An arginine in a loop just beyond a short stretch of β-strand is the landmark of this site on a GntR C-terminal domain-containing protein from Pseudomonadota. The strand offers backbone hydrogen bonds, and the helices beside it offer a partly hydrophobic surface bordered by positive charges. The binder is a 76-residue miniprotein.

Target sequence: MTLLEQEGFLRAVPRRGVFIRRKTRREIVEMIQMWAALESMAARLATLKASDDEVADLRRLFDRFHGERQAPARHIDEYSEANITFHEALVKLSKSQAIAHTIRNVFAHVRAIRKLTISQSDRASRSITDHMQIIEALEARDTEGAERLAREHSLELATYVNTHCDFLE

Starting binder sequence: SSALKKEVRDLASQGFSPEEIIEEIASLILFAGGDSDPDEFEVEFDEDMSLDEMEDILEELAREFSPNFERILKSV

Structure prediction before any mutation:
Amino acid sequence: MTLLEQEGFLRAVPRRGVFIRRKTRREIVEMIQMWAALESMAARLATLKASDDEVADLRRLFDRFHGERQAPARHIDEYSEANITFHEALVKLSKSQAIAHTIRNVFAHVRAIRKLTISQSDRASRSITDHMQIIEALEARDTEGAERLAREHSLELATYVNTHCDFLE
Amino acid sequence: SSALKKEVRDLASQGFSPEEIIEEIASLILFAGGDSDPDEFEVEFDEDMSLDEMEDILEELAREFSPNFERILKSV
Repeated sequence: MTLLEQEGFLRAVPRRGVFIRRKTRREIVEMIQMWAALESMAARLATLKASDDEVADLRRLFDRFHGERQAPARHIDEYSEANITFHEALVKLSKSQAIAHTIRNVFAHVRAIRKLTISQSDRASRSITDHMQIIEALEARDTEGAERLAREHSLELATYVNTHCDFLE
Repeated sequence: SSALKKEVRDLASQGFSPEEIIEEIASLILFAGGDSDPDEFEVEFDEDMSLDEMEDILEELAREFSPNFERILKSV
């Protein structure tokens, strides 16, 4: 065994390596824009395909937050989880395997961004209002309204990320 | 025991491959990291790697690059 083999040449050659690169703000904004396109269609499809019971379950996620002028700090963690659950449920209510499959790789980054930003400024209150408007559109089976409201909600996040680069603190 | 462990298992249960799981979570670790962290790095893995092995690798990366990553994943 040569000296080169002893100094590290003997380490097992990995079967595969994956190269991880830091995503830029632009790339994150583009991921959110892709999410907005897919989620807006999911909202539209949910107005056509989700049962009344499924829509009612979605509304229950936010019953405890509806009517509060400002969420107390101790409720922000519960809202952050409900927010994530809302977006996941909306995709499921679309009944589209293609949409669900397509966004699976994007979903974790969007989830993390939403968690990081939810406590900043008045975003929780605005997010609650936006979600209630989308739910109302689902209940009314307003396909055009649900699609627009979901798109606008997601694009507001992209705008926030684009203008606030230091939201991790 | 950690939120990272839960996320790895959640992705695996949805049918993500080891490569997809490592790529997704390691990218989040870098996204949550600071400006002094590297812009890129390579993660070595085997396609038949166990969930425990994936968790160990990703926990080491999180400790190195993003000590706040666990807090982000386990919020609420």

All structures and binding changes described here are computational predictions, not observations.

The starting binder pairs its strand with target R16 to R22 and lays its second helix against target A108, H109 and I113. Substitutions always refer to the binder, and each mutant is made from the baseline, the best design so far.

The E24I/L28A mutant is predicted to bind more tightly than the starting design. Binder E24 lies against target A108 and hydrogen-bonds to H109; isoleucine gives up that bond and packs against both. One helical turn along, the smaller A28 rests on target A112 and I113, whereas leucine touched H109. Replacing a charge and trimming a neighbour may let the helix seat better, although the two effects cannot be separated. This mutant becomes the baseline.

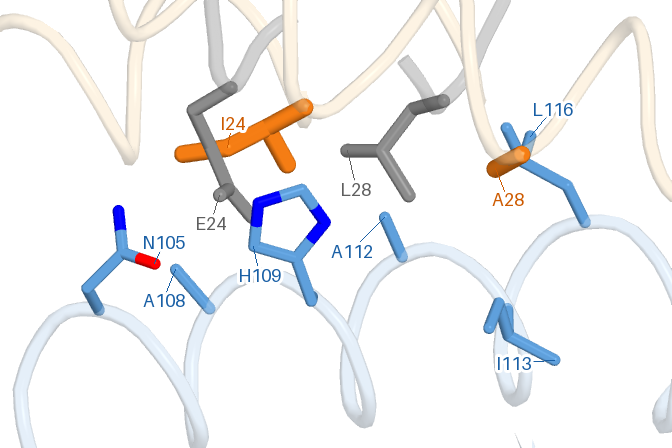
E24I and L28A near target A108, H109, A112 and I113, with old side chains gray, new ones orange and target residues blue. Only one of the repeated predictions is pictured each time, with dashes for its possible hydrogen bonds; a bond that most other predictions lack is treated as absent in the text.

With I25V/E40Q, the modelled interaction is essentially unaffected. Binder residue 25 only grazes target L116 as either isoleucine or valine. On the binder strand, glutamine lies against target R21 just as glutamate did, which suggests that this contact needs no negative charge. The baseline stands.

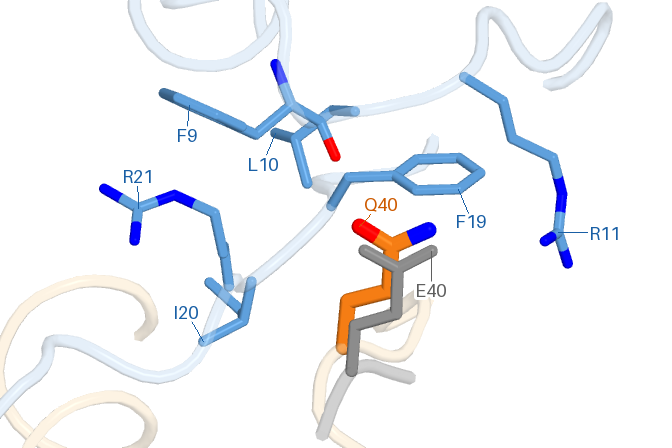
E40Q beside target F19, I20 and R21.

E23L/E40Q appears detrimental to predicted binding. Binder E23, in the second helix, touches target I20, forms a salt bridge with K23 and hydrogen-bonds to H109. Leucine can make neither polar interaction and instead lies against target V18. Since E40Q was tolerated in the previous mutant, losing E23 is the likelier cause. Neither substitution is kept.

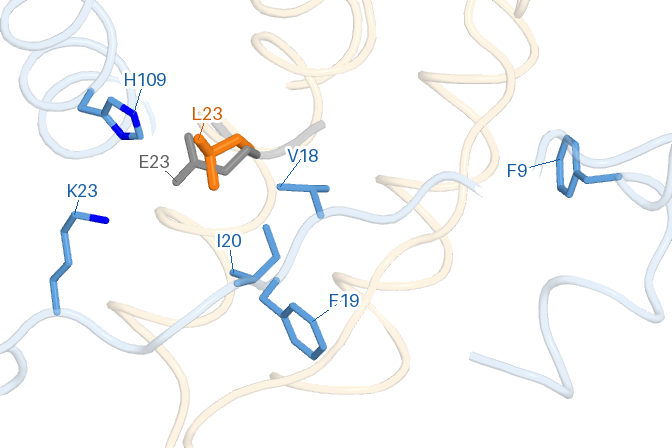
E23L among target V18, I20, K23 and H109.

The F16W/F45I mutant should bind about as well as the baseline, according to the model. In the loop after the binder's first helix, tryptophan keeps phenylalanine's contacts with target R104 and A108 and adds N105. On the strand, I45 covers less of the target but retains the backbone hydrogen bond to R16, which needs no particular side chain. Both changes may be minor, or they may cancel. The baseline is unchanged.

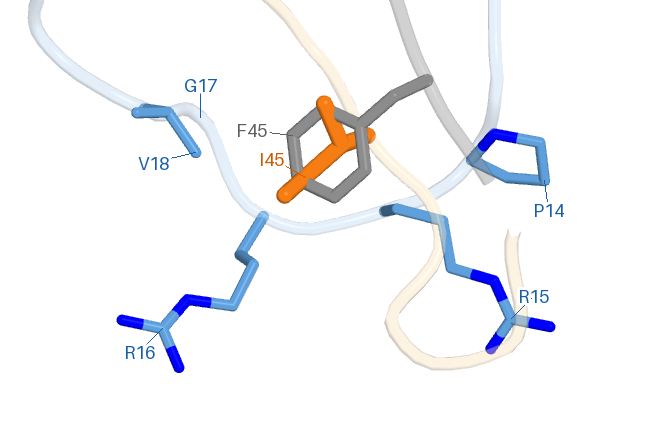
F45I beside target R16, G17 and V18.

Under F31P/F45Y, interaction with the target is predicted to be strongly favoured. Binder F31, at the end of the second helix, reaches among target I28, I113, T117 and C165. Proline withdraws from them, and its backbone accepts a hydrogen bond from target R22. Y45 touches target V18 but lacks the backbone bond to R16 in this model. Elsewhere, binder E7 and A28 gain target L116, and binder K6 forms a salt bridge with target D77. Removing a bulky ring may let the helices settle differently, though the tyrosine could also contribute. Both substitutions enter the baseline.

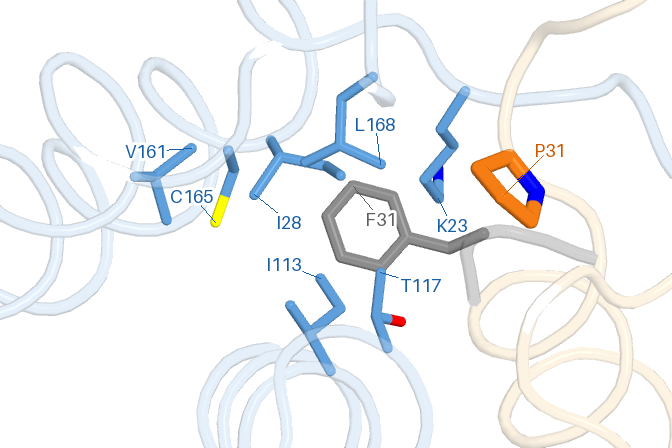
F31P near target I28, I113, T117 and C165.

N68G/I72L appears highly detrimental to computed binding. Binder N68, in the loop before the last helix, hydrogen-bonds to the backbone of target T117, which glycine has no side chain to reach. Binder I72 rests on target L116, whereas leucine only brushes T117. Binder E7 and A28 also lose L116, so the packing around this leucine seems to loosen as a whole. The mutant is discarded.

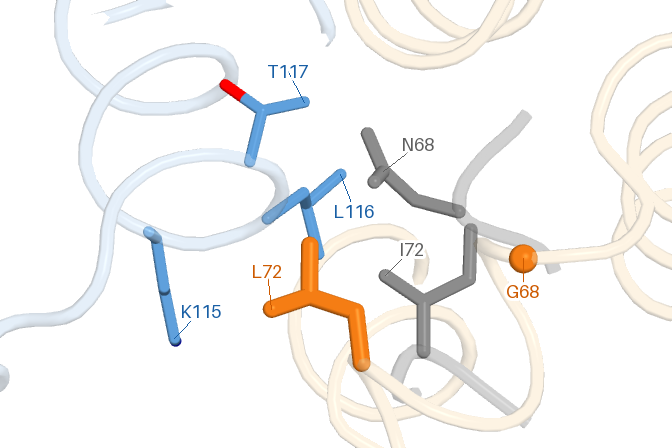
I72L and N68G near target K115, L116 and T117.

The E47Q/E60Q mutant is expected to bind less tightly than the baseline. Binder E47, just beyond the strand, forms a salt bridge with target R16, and neutral glutamine scarcely reaches that arginine. Binder residue 60 has no lasting target contact in either form. The lost ion pair is the simplest explanation, although both substitutions also remove negative charge opposite a basic site. Both glutamates stay.

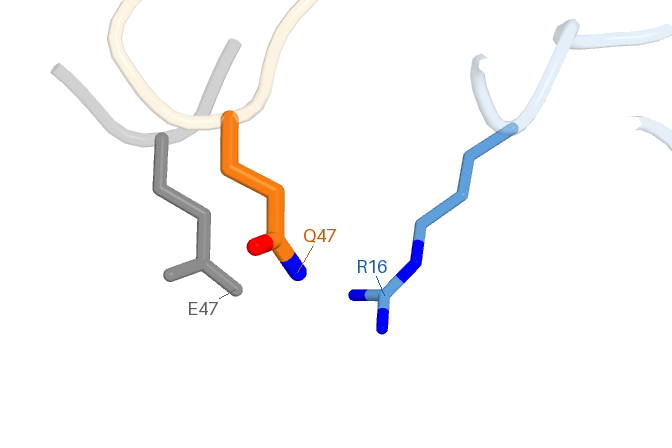
E47Q beside target R16.

With E19D/I72F, the modelled interaction is strongly disfavoured. The shorter aspartate at binder position 19 still touches target V18, but F72 loses contact with the target. Binder E7 and A28 again leave target L116, and the bond from binder N68 to target T117 disappears. As with leucine, a side chain of different shape seems unable to replace I72. The baseline is retained.

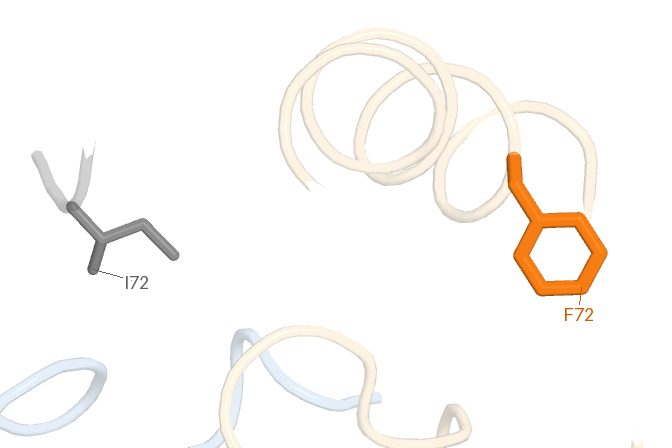
I72F, with the old binder laid onto the new pose and no target residue close enough to be drawn.

D37A/F41I appears beneficial to predicted binding. In the loop leading into the binder strand, D37 has little contact with target R22, whereas A37 hydrogen-bonds to it through the backbone. I41 preserves the backbone pairing with target I20 and packs against that residue, where phenylalanine leaned on R22. Isoleucine is β-branched and suits a strand, and its smaller size may leave the arginine room to engage the loop. The pair is carried forward together.

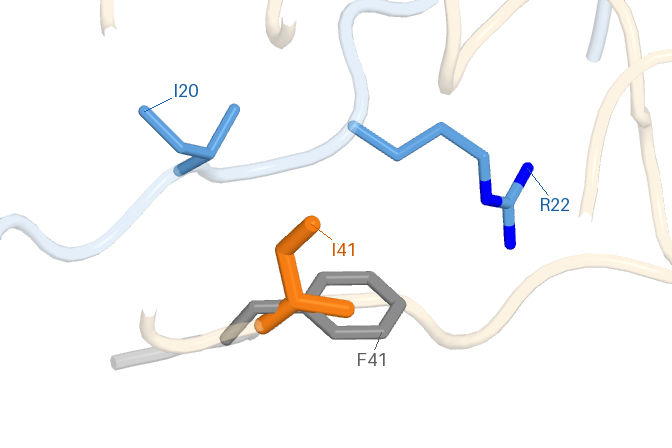
F41I beside target I20 and R22.

The K6Y/A28V mutant should, by prediction, bind far less tightly than the baseline. Binder K6, in the first helix, lies against target D77, while tyrosine finds no stable partner. Binder A28 sits against target A112 and L116, with a backbone hydrogen bond to T117. Valine touches A112 and I113 but loses the other interactions, as though its extra methyl groups prevent a close approach. Either change could be responsible, and neither is kept.

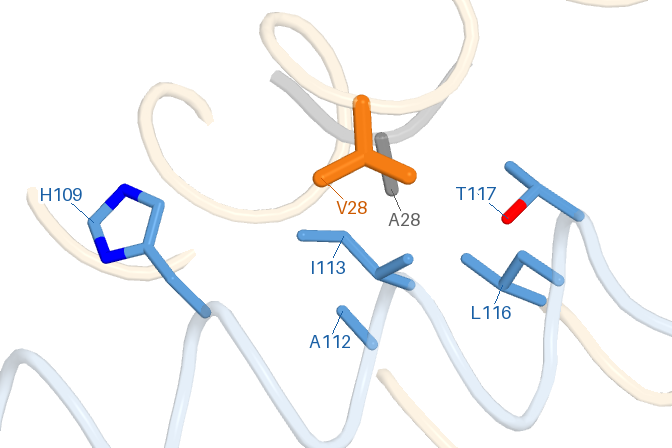
A28V among target A112, I113, L116 and T117.

Under I24F/P31F, the computed interaction is heavily disfavoured. Both rings find partners: binder F24 adds target N105, and the restored F31 adds target I113 and L168. Yet binder D10 and Q14, in the first helix, lose target I84. Added bulk on one helix may displace its neighbour, so more local contact need not mean a better interface. The result agrees with the earlier gain on removing F31, without isolating it. The baseline stands.

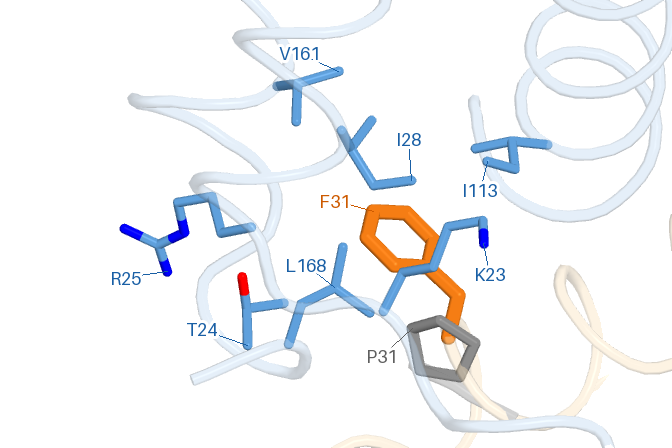
P31F near target I28, I113 and L168.

D48E/R71V appears severely detrimental to predicted binding. Binder loop residue 48 touches target V13 as either acid. Binder R71, in the last helix, hydrogen-bonds to target S119, including its backbone, and the short, nonpolar valine loses all contact. Binder I25 and A28 also leave target L116, suggesting that the arginine helps secure this side of the interface. The mutant is set aside.

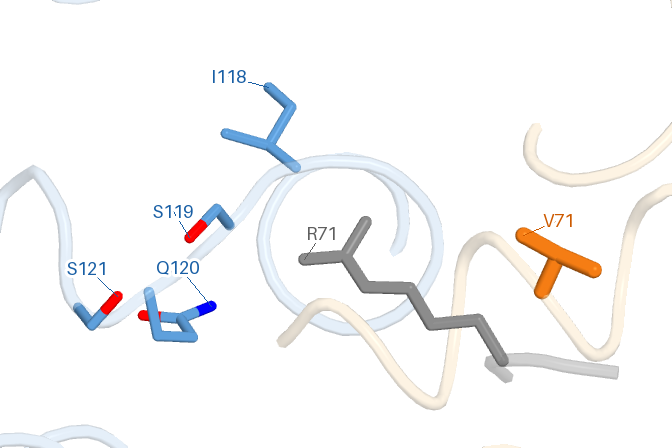
R71V near target I118, S119 and Q120.

The I24S/D39Y mutant is expected to bind far less tightly, and the model cannot place it on the target with confidence. No new contacts can therefore be interpreted. In the baseline, binder I24 covers target A108 and H109, while binder D39 holds target R22 by both backbone pairing and a salt bridge. Serine removes hydrophobic surface and tyrosine removes the charge, so either could undermine the complex. Neither is adopted.

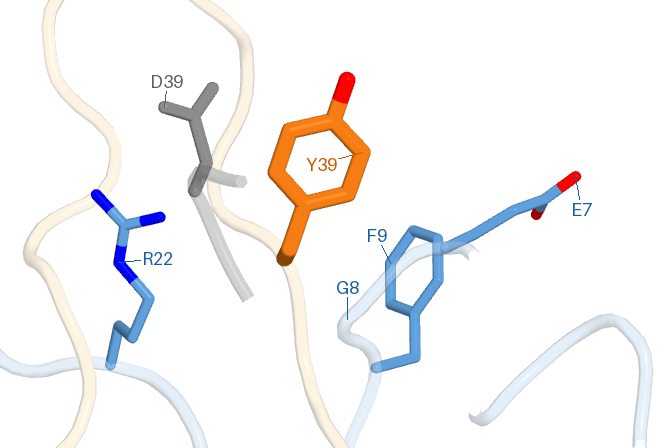
D39Y near target E7, G8, F9 and R22.

With K6N/A28D, the predicted interaction is strongly disfavoured. Asparagine at binder position 6 loses target D77. Binder D28 gains a salt bridge with target K23 but gives up L116 and T117, and binder E23 loses its hydrogen bond to target H109. A new ion pair may not repay the cost of placing a carboxylate beside hydrophobic residues, though K6N may share the blame. The baseline is unchanged.

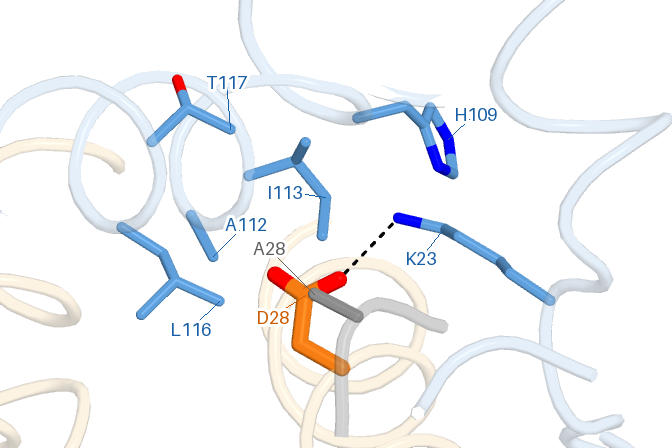
A28D among target K23, A112, L116 and T117.

Q14V/I41Y appears detrimental to modelled binding. Both positions keep their backbone hydrogen bonds but lose side-chain packing. Valine, shorter than binder Q14, no longer reaches target I84, and Y41 no longer rests on target I20. As with phenylalanine earlier, a ring at position 41 seems to fit this surface less well than isoleucine. The mutant is not kept.

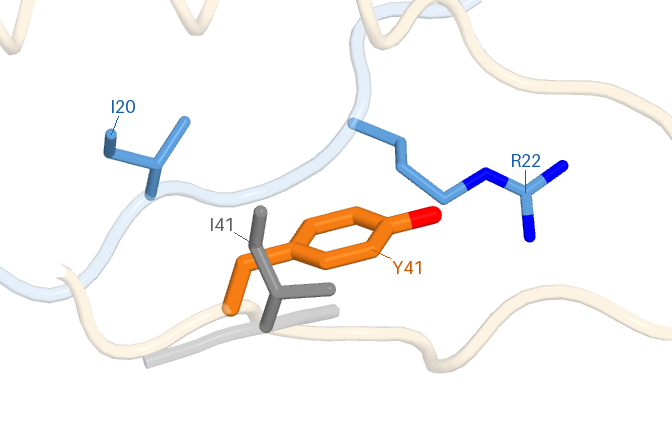
I41Y beside target I20 and R22.

The best design overall carries E24I, L28A, F31P, D37A, F41I and F45Y. It is predicted to bind far better than the starting design, with a confidently modelled interface.

Final binder sequence: SSALKKEVRDLASQGFSPEEIIEIIASAILPAGGDSAPDEIEVEYDEDMSLDEMEDILEELAREFSPNFERILKSV

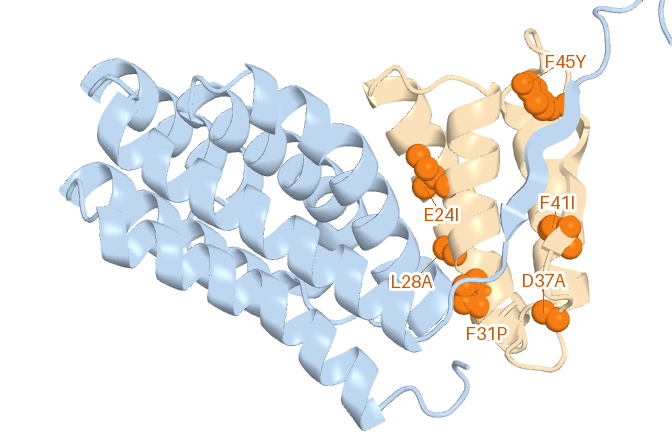
The final complex, with the target pale blue, the binder pale orange and side chains that differ from the start as orange spheres.

The predictions favour a binder that pairs a strand with target R16 to R22 and wraps a loop around R22. Binder D39 and E47 supply acids for the arginines at either end, and I41 packs on target I20. The second helix appears to need a polar E23 near target H109, a medium-sized hydrophobe at 24, and compact residues at 28 and 31. On the flanks, binder I72 rests on target L116 and R71 hydrogen-bonds to target S119, while binder K6 and Q14 reach target D77 and I84.

The same predictions argue against aromatic rings at binder positions 24, 31, 41 and 72, added bulk or charge at 28, and removal of the polar groups at 23, 39, 47 and 71. Positions 16, 25 and 40 seem more tolerant. Because every mutant carries paired substitutions, these preferences for individual positions remain inferences.